Designing an antibody Fv against VraR

This site on VraR, a response regulator from Chloroflexota, asks a binder to cover hydrophobic surface while satisfying the charges scattered through it. Its helices present leucines and tyrosines among arginines and a glutamate, and the neighbouring loops expose polar backbone.

Target sequence: MSGQQQVSKLTGRELEVLYLIARGWDNRQIAAYLHVEIRTVKYHTTNIYSKLGVKSRSEAIVWAWKHRITQDNR

Starting Fv: VH: QVQLQESGPGLVKPSETLSLTCTVSGGSISSLYWTWIRQPPGKGLEWIGYINDDGSTLYNPSLKSRVTISVDTSKSQFSLKLSSVTAADTAVYYCATSVNRLLPPGGVMDVWGHGTTVTVSS VL: DIQMTQSPSSVSASVGDRVTITCRASQGISDFLAWYQQKPGKAPKLLIYAANKLQSGVPSRFSGSGSGTDFTLTISSLQPEDFATYYCQQYRNRPITFGQGTKVEIK

Modelled complex:
């Protein structure tokens, strides 16, 4: 499954969370930004990992940069 | 290519509810953030809030108690209701979204509707 | 809320001029800053995101710089179609907030 097809499976909230994960934000920072509880962010990260086929936050970060799911072109 | 068009009454009486619809074409609204922004005559832009594809909303605290944003995915529409309006709510109302996946969803808007003028007057 | 303050409020300029507009955030926003152009009767058009990234289809005479609290939009050689109002917008924190606008008008 291509990166484009995997991204299309993400909800808008999941994509936003992935963007922030890729910027190095932790769940507390993400929860504050989204005005949700930390457990809601954990729910989203679990769904993101499953949909991307990654096993960890570190793998999700690598995945996001590899597939250019960031604001930063570094 | 996602396109947006606002519709609704151009004239609303004070104390009543302003109700607008944004019709989405050229894409599905179930996977994007959908935003309302307004601009009073001759003034700057004010973010009203958004709704995402899971139904979660976030509103500007300055308007929070008066705002409802909702979505109808079967009609490819999302809506704004602003209750208890006054002359201060007279503005051009825009719906907007982000389709460029390099942009953070819900943060930056690269697709805007044409805007609809709402006047609050007795 | 993060307040965005633009300077100047307006600019009188001629075709070919270099125009610089500044935007200051009331607290640090990293590079979470966008610039929009708005012509009378039209919706805003995204020019710049992430402080310095040019949106597709935007002419290269537009550029952005800055990080943290101080940001600049530059038009290197003003064209007739660039007479418009320009807004900065932060998206680091919610609510999303815009600057008050800078009107670029013909001298």
């Amino acid at each position: 499954m291509s990166g484009q097809q995997q991204v299309s499976k993400l909800t808008g909230r999941e994509l936003e969370v992935l963007y922030l994960i890729a910027r190095g934000w932790d769940n507390r920072q993400i929860a504050a930004y989204l005005h949700v509880e930390i457990r809601t962010v954990k729910y989203h990260t679990t769904n993101i990992y499953s949909k991307l086929g990654v096993k960890s936050r570190s793998e999700a970060i690598v995945w996001a940069w590899k597939h250019r799911i960031t604001q930063d072109n570094r | 290519q996602v396109q947006l068009q606002e519709s609704g009454p151009g004239l609303v009486k004070p104390s009543e509810t302003l109700s607008l619809t944004c019709t989405v074409s050229g894409g599905s609204i179930s996977s994007l953030y959908w935003t309302w922004i307004r601009q009073p005559p001759g003034k700057g832009l004010e973010w009203i809030g958004y709704i995402n594809d899971d139904g979660s909303t976030l509103y500007n605290p300055s308007l929070k108690s008066r705002v409802t944003i909702s979505v109808d995915t079967s009609k490819s529409q999302f809506s704004l209701k602003l209750s208890s309006v006054t002359a201060a709510d007279t503005a051009v109302y825009y719906c907007a979204t982000s389709v460029n996946r390099l942009l953070p969803p819900g943060g930056v808007m690269d697709v805007w509707g044409h805007g609809t003028t709402v006047t609050v007057s007795s | 809320d993060i307040q965005m303050t633009q300077s100047p409020s307006s600019v009188s300029a001629s075709v070919g001029d270099r125009v610089t507009i500044t935007c200051r955030a009331s607290q640090g926003i990293s590079d979470f800053l966008a610039w929009y152009q708005q012509k009378p009767g039209k919706a805003p058009k995204l020019l710049i995101y992430a402080a310095n990234k040019l949106q597709s289809g935007v002419p290269s005479r537009f550029s952005g710089s800055g990080s943290g609290t101080d940001f600049t939009l530059t038009i290197s050689s003003l064209q007739p179609e660039d007479f418009a109002t320009y807004y900065c917008q932060q998206y680091r924190n919610r609510p999303i907030t815009f600057g008050q606008g800078t009107k670029v008008e013909i001298k």

Every verdict on binding, like every structure, comes from prediction rather than measurement. Binder residues are labelled heavy or light, and numbering is sequential along each chain.

At the start, heavy Y33 hydrogen-bonds to target R13 and E16, while heavy P104 and P105 lie against target Y19. Light D31 forms a salt bridge with target R23, as does light R94 with target E16. Each new design is made from, and compared with, the best so far, called the working design.

Design 1. Heavy D53Y, S56Q and L102F with light R92Y are disfavored by the calculation. Beforehand, heavy D53 hydrogen-bonds to the backbone of target G12, heavy L102 rests on target R68, and light R92 on target W25. Three new aromatic rings may be hard to accommodate, but the variant has no reliable pose to check this against.

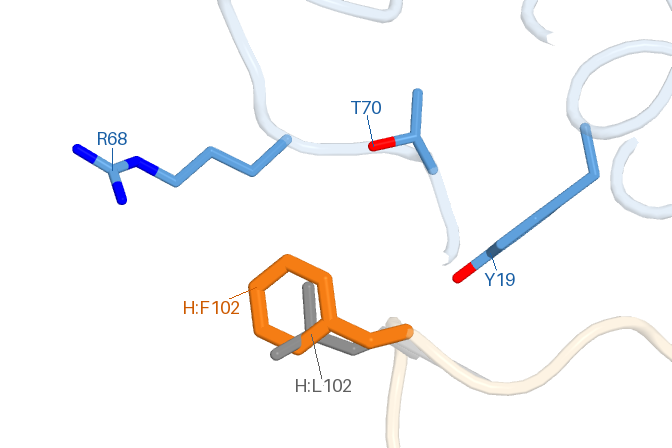
Heavy L102F, laid onto the earlier pose near target Y19, R68 and T70, with the old side chain gray, the new one orange and target residues blue. Here and below, any dashes link polar atoms that lie close in one sampled model; some don't hold up in repeat predictions, and the text doesn't count them.

Design 2. With heavy Y50H, D53W, S56D and L102F, the Fv is expected to be a weaker binder. Heavy Y50 and S56 only graze target R13, so the more substantial contacts at stake are again those of heavy D53 and L102. The new complex is uncertain, and no single mutation can be blamed.

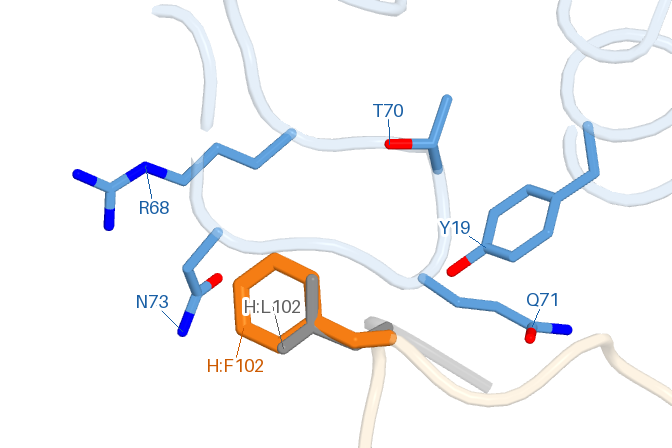
Heavy L102F among target Y19, R68, T70, Q71 and N73.

Design 3. The pair heavy L103Q and light S30Y underperforms in silico. The original residues merely brush target Y19 and R23, respectively. Such marginal contacts do not explain the loss, and the variant cannot be placed with confidence.

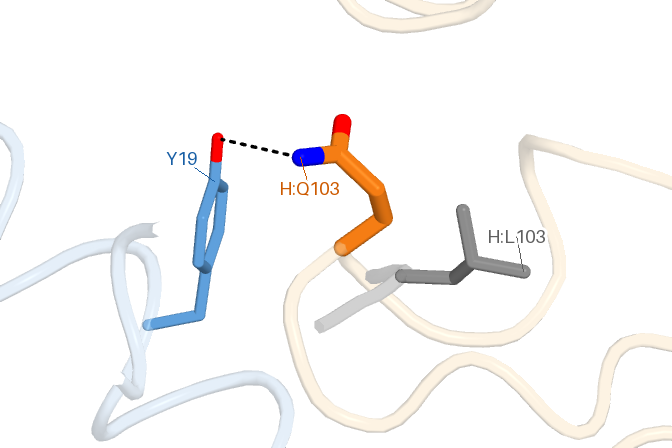
Heavy L103Q beside target Y19.

Design 4. Heavy Y33M, light D31P and light N93E give what is expected to be a weaker binder. Methionine lacks the hydroxyl that heavy Y33 offers target R13 and E16, and proline cannot replace the salt bridge from light D31 to target R23. Leaving these charges with fewer partners is a plausible cause, though the new contacts are unresolved.

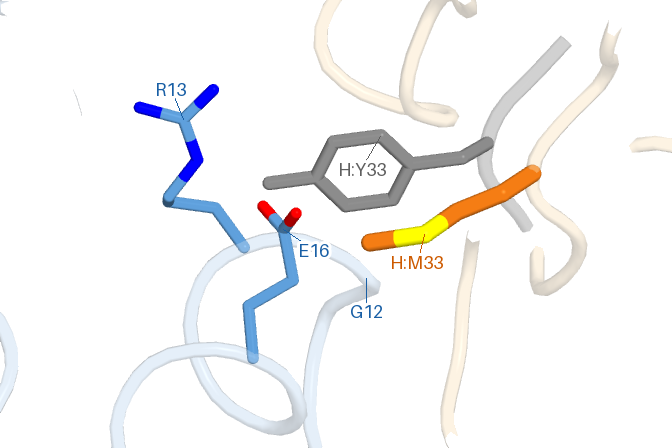
Heavy Y33M with target G12, R13 and E16.

Design 5. Combining heavy S31N and L58I with light S30Y is disfavored by the calculation. Of the original residues, only heavy L58 makes a firm contact, against target H35. Isoleucine branches closer to the backbone and might fit less well there, but no dependable pose emerges to show it.

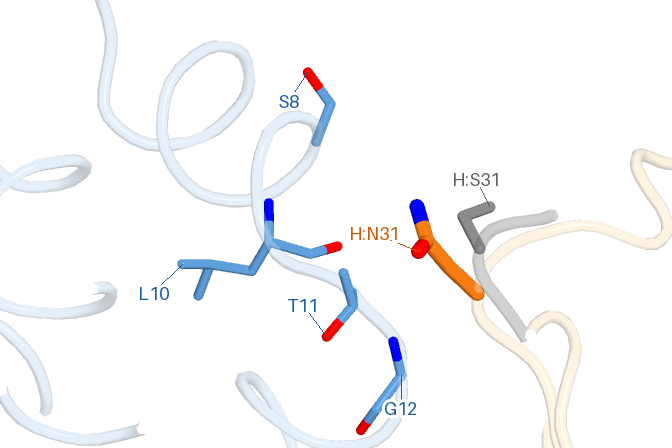
Heavy S31N near target S8, L10, T11 and G12.

Design 6. Light D31E and R92F together underperform in silico. On paper, glutamate keeps the charge that pairs with target R23, and phenylalanine could take over the arginine's packing against target W25. Exact reach and shape may matter here, although the variant's placement is too uncertain to tell.

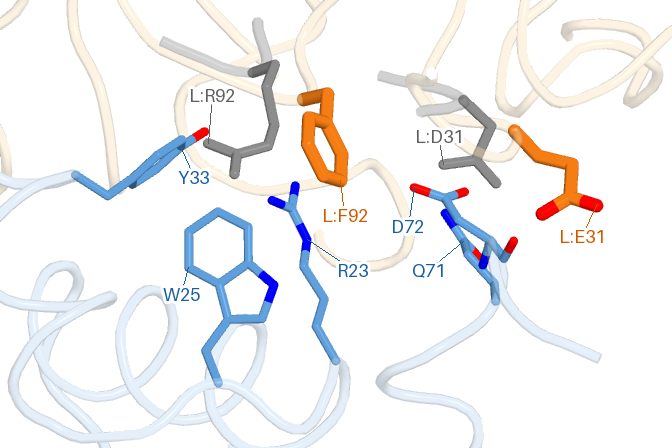
Light R92F and D31E with target R23, W25, Y33, Q71 and D72.

Design 7. An Fv carrying heavy D54W, heavy P104V and light K53Y is expected to be a weaker binder. Heavy P104 sits against target Y19 and Q71, whereas the other two positions are peripheral. Removing the proline could loosen CDR-H3, but without a credible pose this is conjecture. The starting Fv remains the working design.

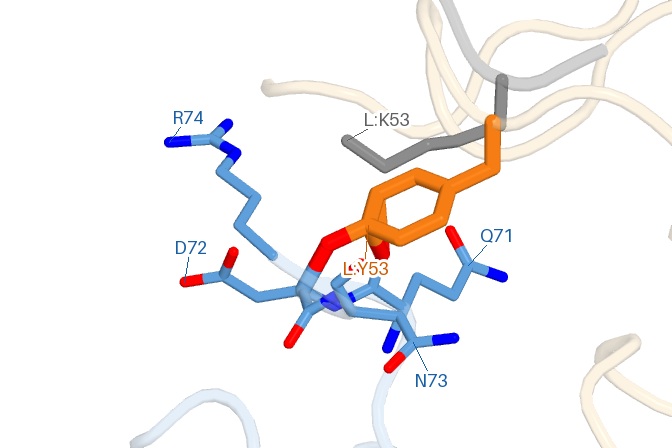
Light K53Y alongside target Q71, D72, N73 and R74.

Design 8. Heavy P105V with light R94Y is favored by the calculation and becomes the working design. Where the proline covered target L15, E16 and Y19, the valine keeps only Y19, but heavy P104 picks up the other two and heavy L103 settles onto target Y19. Light Y94 still lies against target Y33, giving up the arginine's hydrogen bond to it and the salt bridge to target E16. The redistributed packing may outweigh those polar losses.

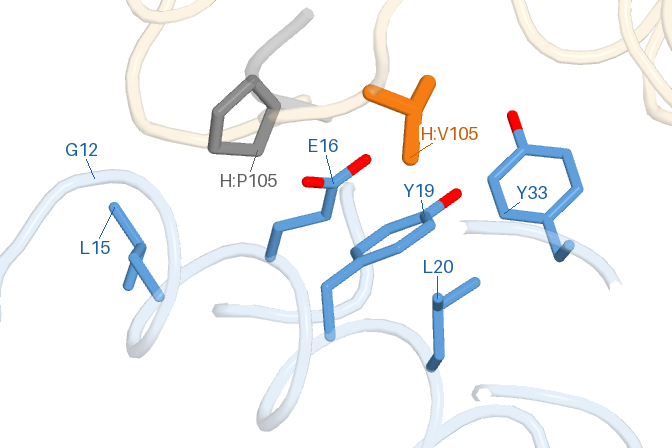
Heavy P105V amid target L15, E16, Y19 and L20.

Design 9. Adding heavy G106R, light K53W and light Y94W produces what is expected to be a much stronger binder, and all three are carried forward. In a shifted pose, heavy R106 forms a salt bridge with target E16, leans on target L34 and makes backbone hydrogen bonds to target E16 and Y33, where glycine hardly made contact. Light W53 reaches target R68, and light W94 adds a hydrogen bond to the backbone of target Y33 while retaining its packing. Heavy D53 also pairs with target R13. Collectively, these gains seem to offset placing heavy R106 near the like charge of target R13.

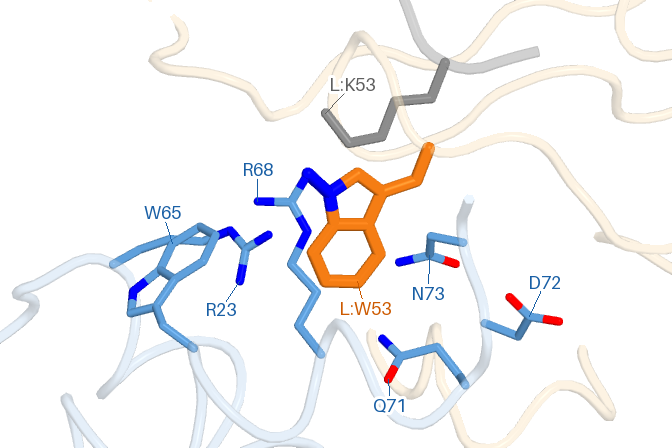
Light K53W with target R23, W65, R68, Q71, D72 and N73.

Design 10. Heavy P104R and R106G with light Q55E underperform by a wide margin in silico. The pose shifts, and heavy R104 keeps target Y19 but trades the proline's packing on target L15 and E16 for a hydrogen bond to the backbone of target I69. The salt bridges from heavy R106 and D53 disappear, along with the hydrogen bonds from heavy R101 to the backbone of target V7 and L10. New contacts, including a salt bridge from light E55 to target R74, apparently cannot compensate.

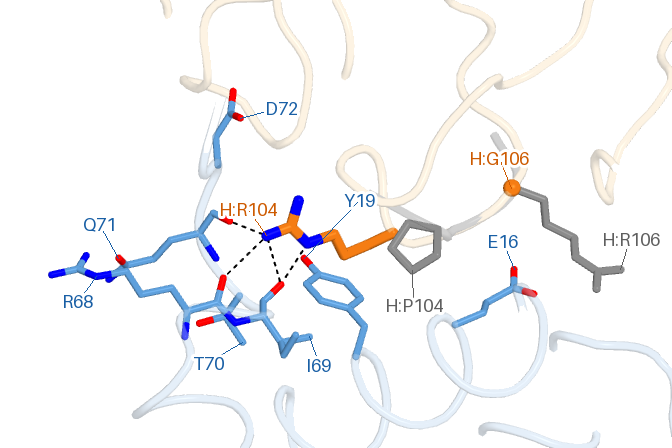
Heavy P104R and R106G with target E16, Y19, R68, I69 and Q71.

Design 11. Heavy P104R paired with light N93I is strongly disfavored by the calculation. Light N93 has no persistent target contact, while heavy P104 nestles against target L15, E16 and Y19. A long, charged side chain may fit poorly in this version of the loop, but the variant yields no trustworthy geometry.

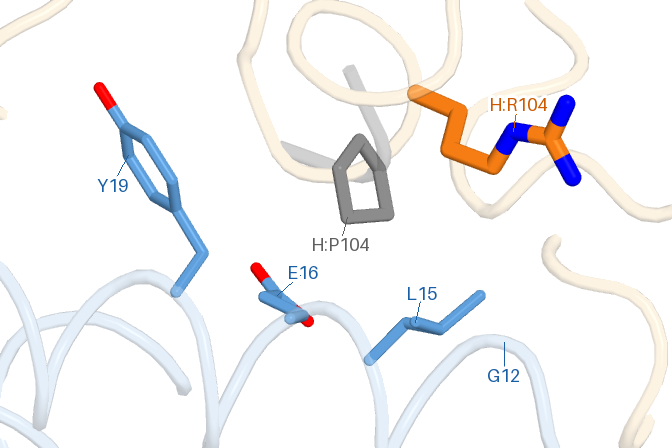
Heavy P104R near target G12, L15, E16 and Y19.

Design 12. With heavy V99T and R106G, the Fv is expected to be a weaker binder. Heavy position 99 makes no lasting target contact as either residue. The glycine gives up the arginine's salt bridge, packing and backbone hydrogen bonds and only skims target E16, which is the likelier source of the loss.

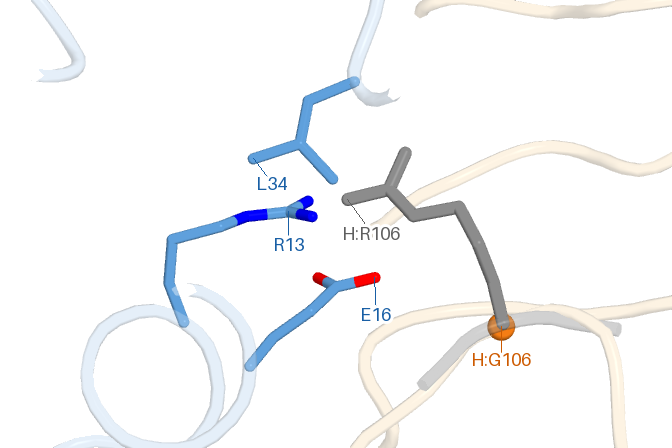
Heavy R106G with target R13, E16 and L34.

Design 13. Heavy V99T, heavy P104R and light N93I underperform badly in silico. This is design 11 plus the threonine, which brings no rescue. The proline that covers target L15, E16 and Y19 is again removed, and again no convincing pose shows what replaces its contacts.

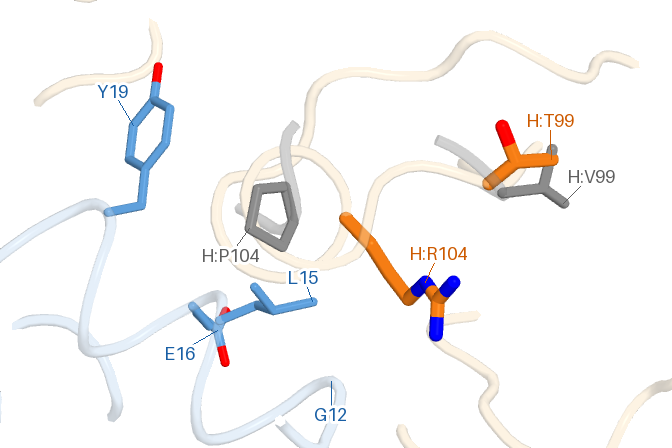
Heavy P104R and V99T, laid onto the earlier pose near target G12, L15, E16 and Y19.

Design 14. Heavy V99T, L102K, P104R and R106G together outperform the working design in silico, and all four are kept. As the pose shifts, heavy R104 lies against target Y19 and I69 and hydrogen-bonds to the backbone of target R68, I69 and Q71, a natural role for a guanidinium group among loop carbonyls. Heavy G106 retains a backbone hydrogen bond to target E16, and heavy V105 gains packing on target E16 and L20, although the salt bridges from heavy R106 and D53 are lost. Heavy K102 gives up the leucine's contact with target Q71, perhaps making room for the arginine. Every earlier design with heavy P104R keeps that leucine, which fits this reading, but no variant isolates the lysine.

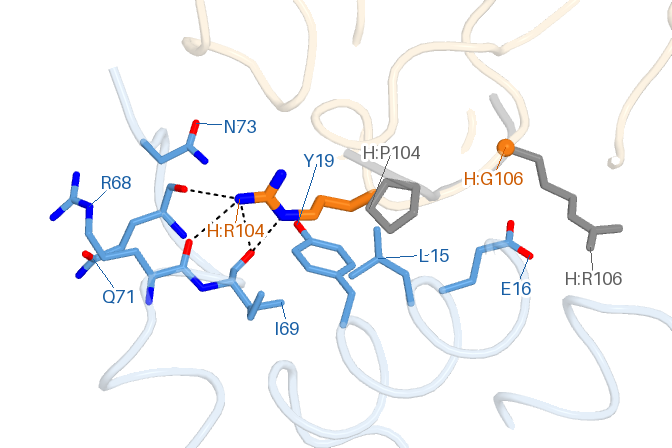
Heavy P104R and R106G among target L15, E16, Y19, R68, I69 and Q71.

Design 15. Heavy Y33R with light L54R and Y91F is expected to be a much weaker binder. Heavy R33 gains a salt bridge to target E16, but replaces the tyrosine's hydrogen bond to target R13 with a close approach of like charges. Heavy L32 also loses its packing on target R13, and heavy V105 on target L20. Contacts at the two light positions are unchanged, so the heavy mutation is the likeliest cause.

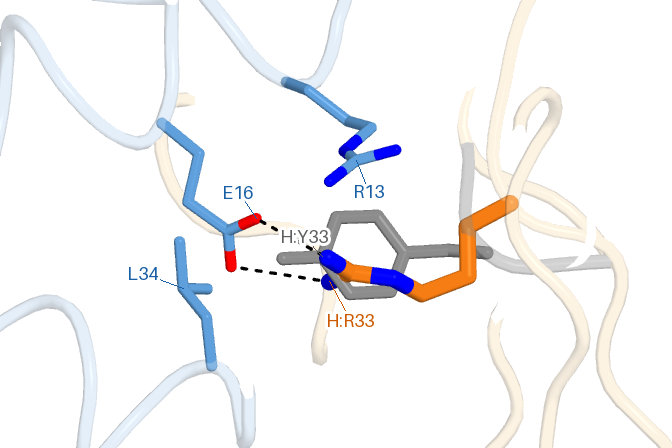
Heavy Y33R with target R13, E16 and L34, the old binder laid onto the new pose.

The best overall is design 14, which has a confidently modelled interface and is expected to be a much stronger binder than the start. It carries heavy V99T, L102K, P104R and P105V, and light K53W and R94W.

Final Fv: VH: QVQLQESGPGLVKPSETLSLTCTVSGGSISSLYWTWIRQPPGKGLEWIGYINDDGSTLYNPSLKSRVTISVDTSKSQFSLKLSSVTAADTAVYYCATSTNRKLRVGGVMDVWGHGTTVTVSS VL: DIQMTQSPSSVSASVGDRVTITCRASQGISDFLAWYQQKPGKAPKLLIYAANWLQSGVPSRFSGSGSGTDFTLTISSLQPEDFATYYCQQYRNWPITFGQGTKVEIK

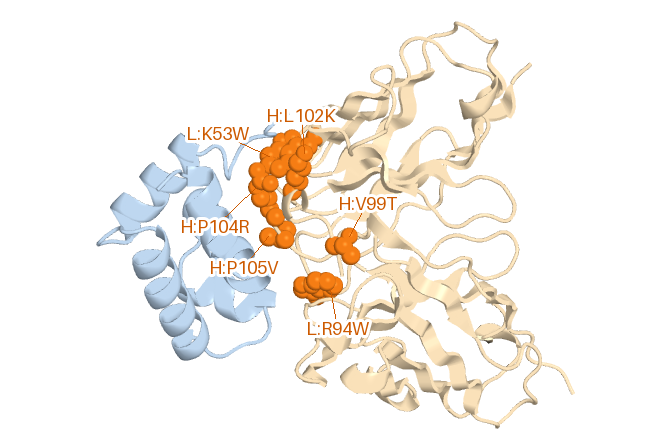
The final complex, with the target pale blue, the binder pale orange and side chains that differ from the start as orange spheres.

The predictions favor hydrophobic cover over target Y19 and L20, supplied by a compact valine at heavy 105 and an aromatic ring at light 32. They favor hydrogen-bond donors for exposed target backbone, from heavy R101 and R104, though the latter succeeds only alongside heavy T99, K102 and G106. Tryptophans at light 53 and 94, introduced together, provide broad surfaces against the target's T70 to D72 stretch and Y33, respectively. Among the charges, the preferred arrangement keeps a neutral tyrosine at heavy 33 between target R13 and E16, and a short acid at light 31 facing target R23.

The calculations argue against combinations that replace those two polar anchors or put bulky aromatics at heavy 53 and 102. They also caution against valuing a new salt bridge without considering the neighbouring charges, or judging a CDR-H3 mutation apart from the rest of its loop.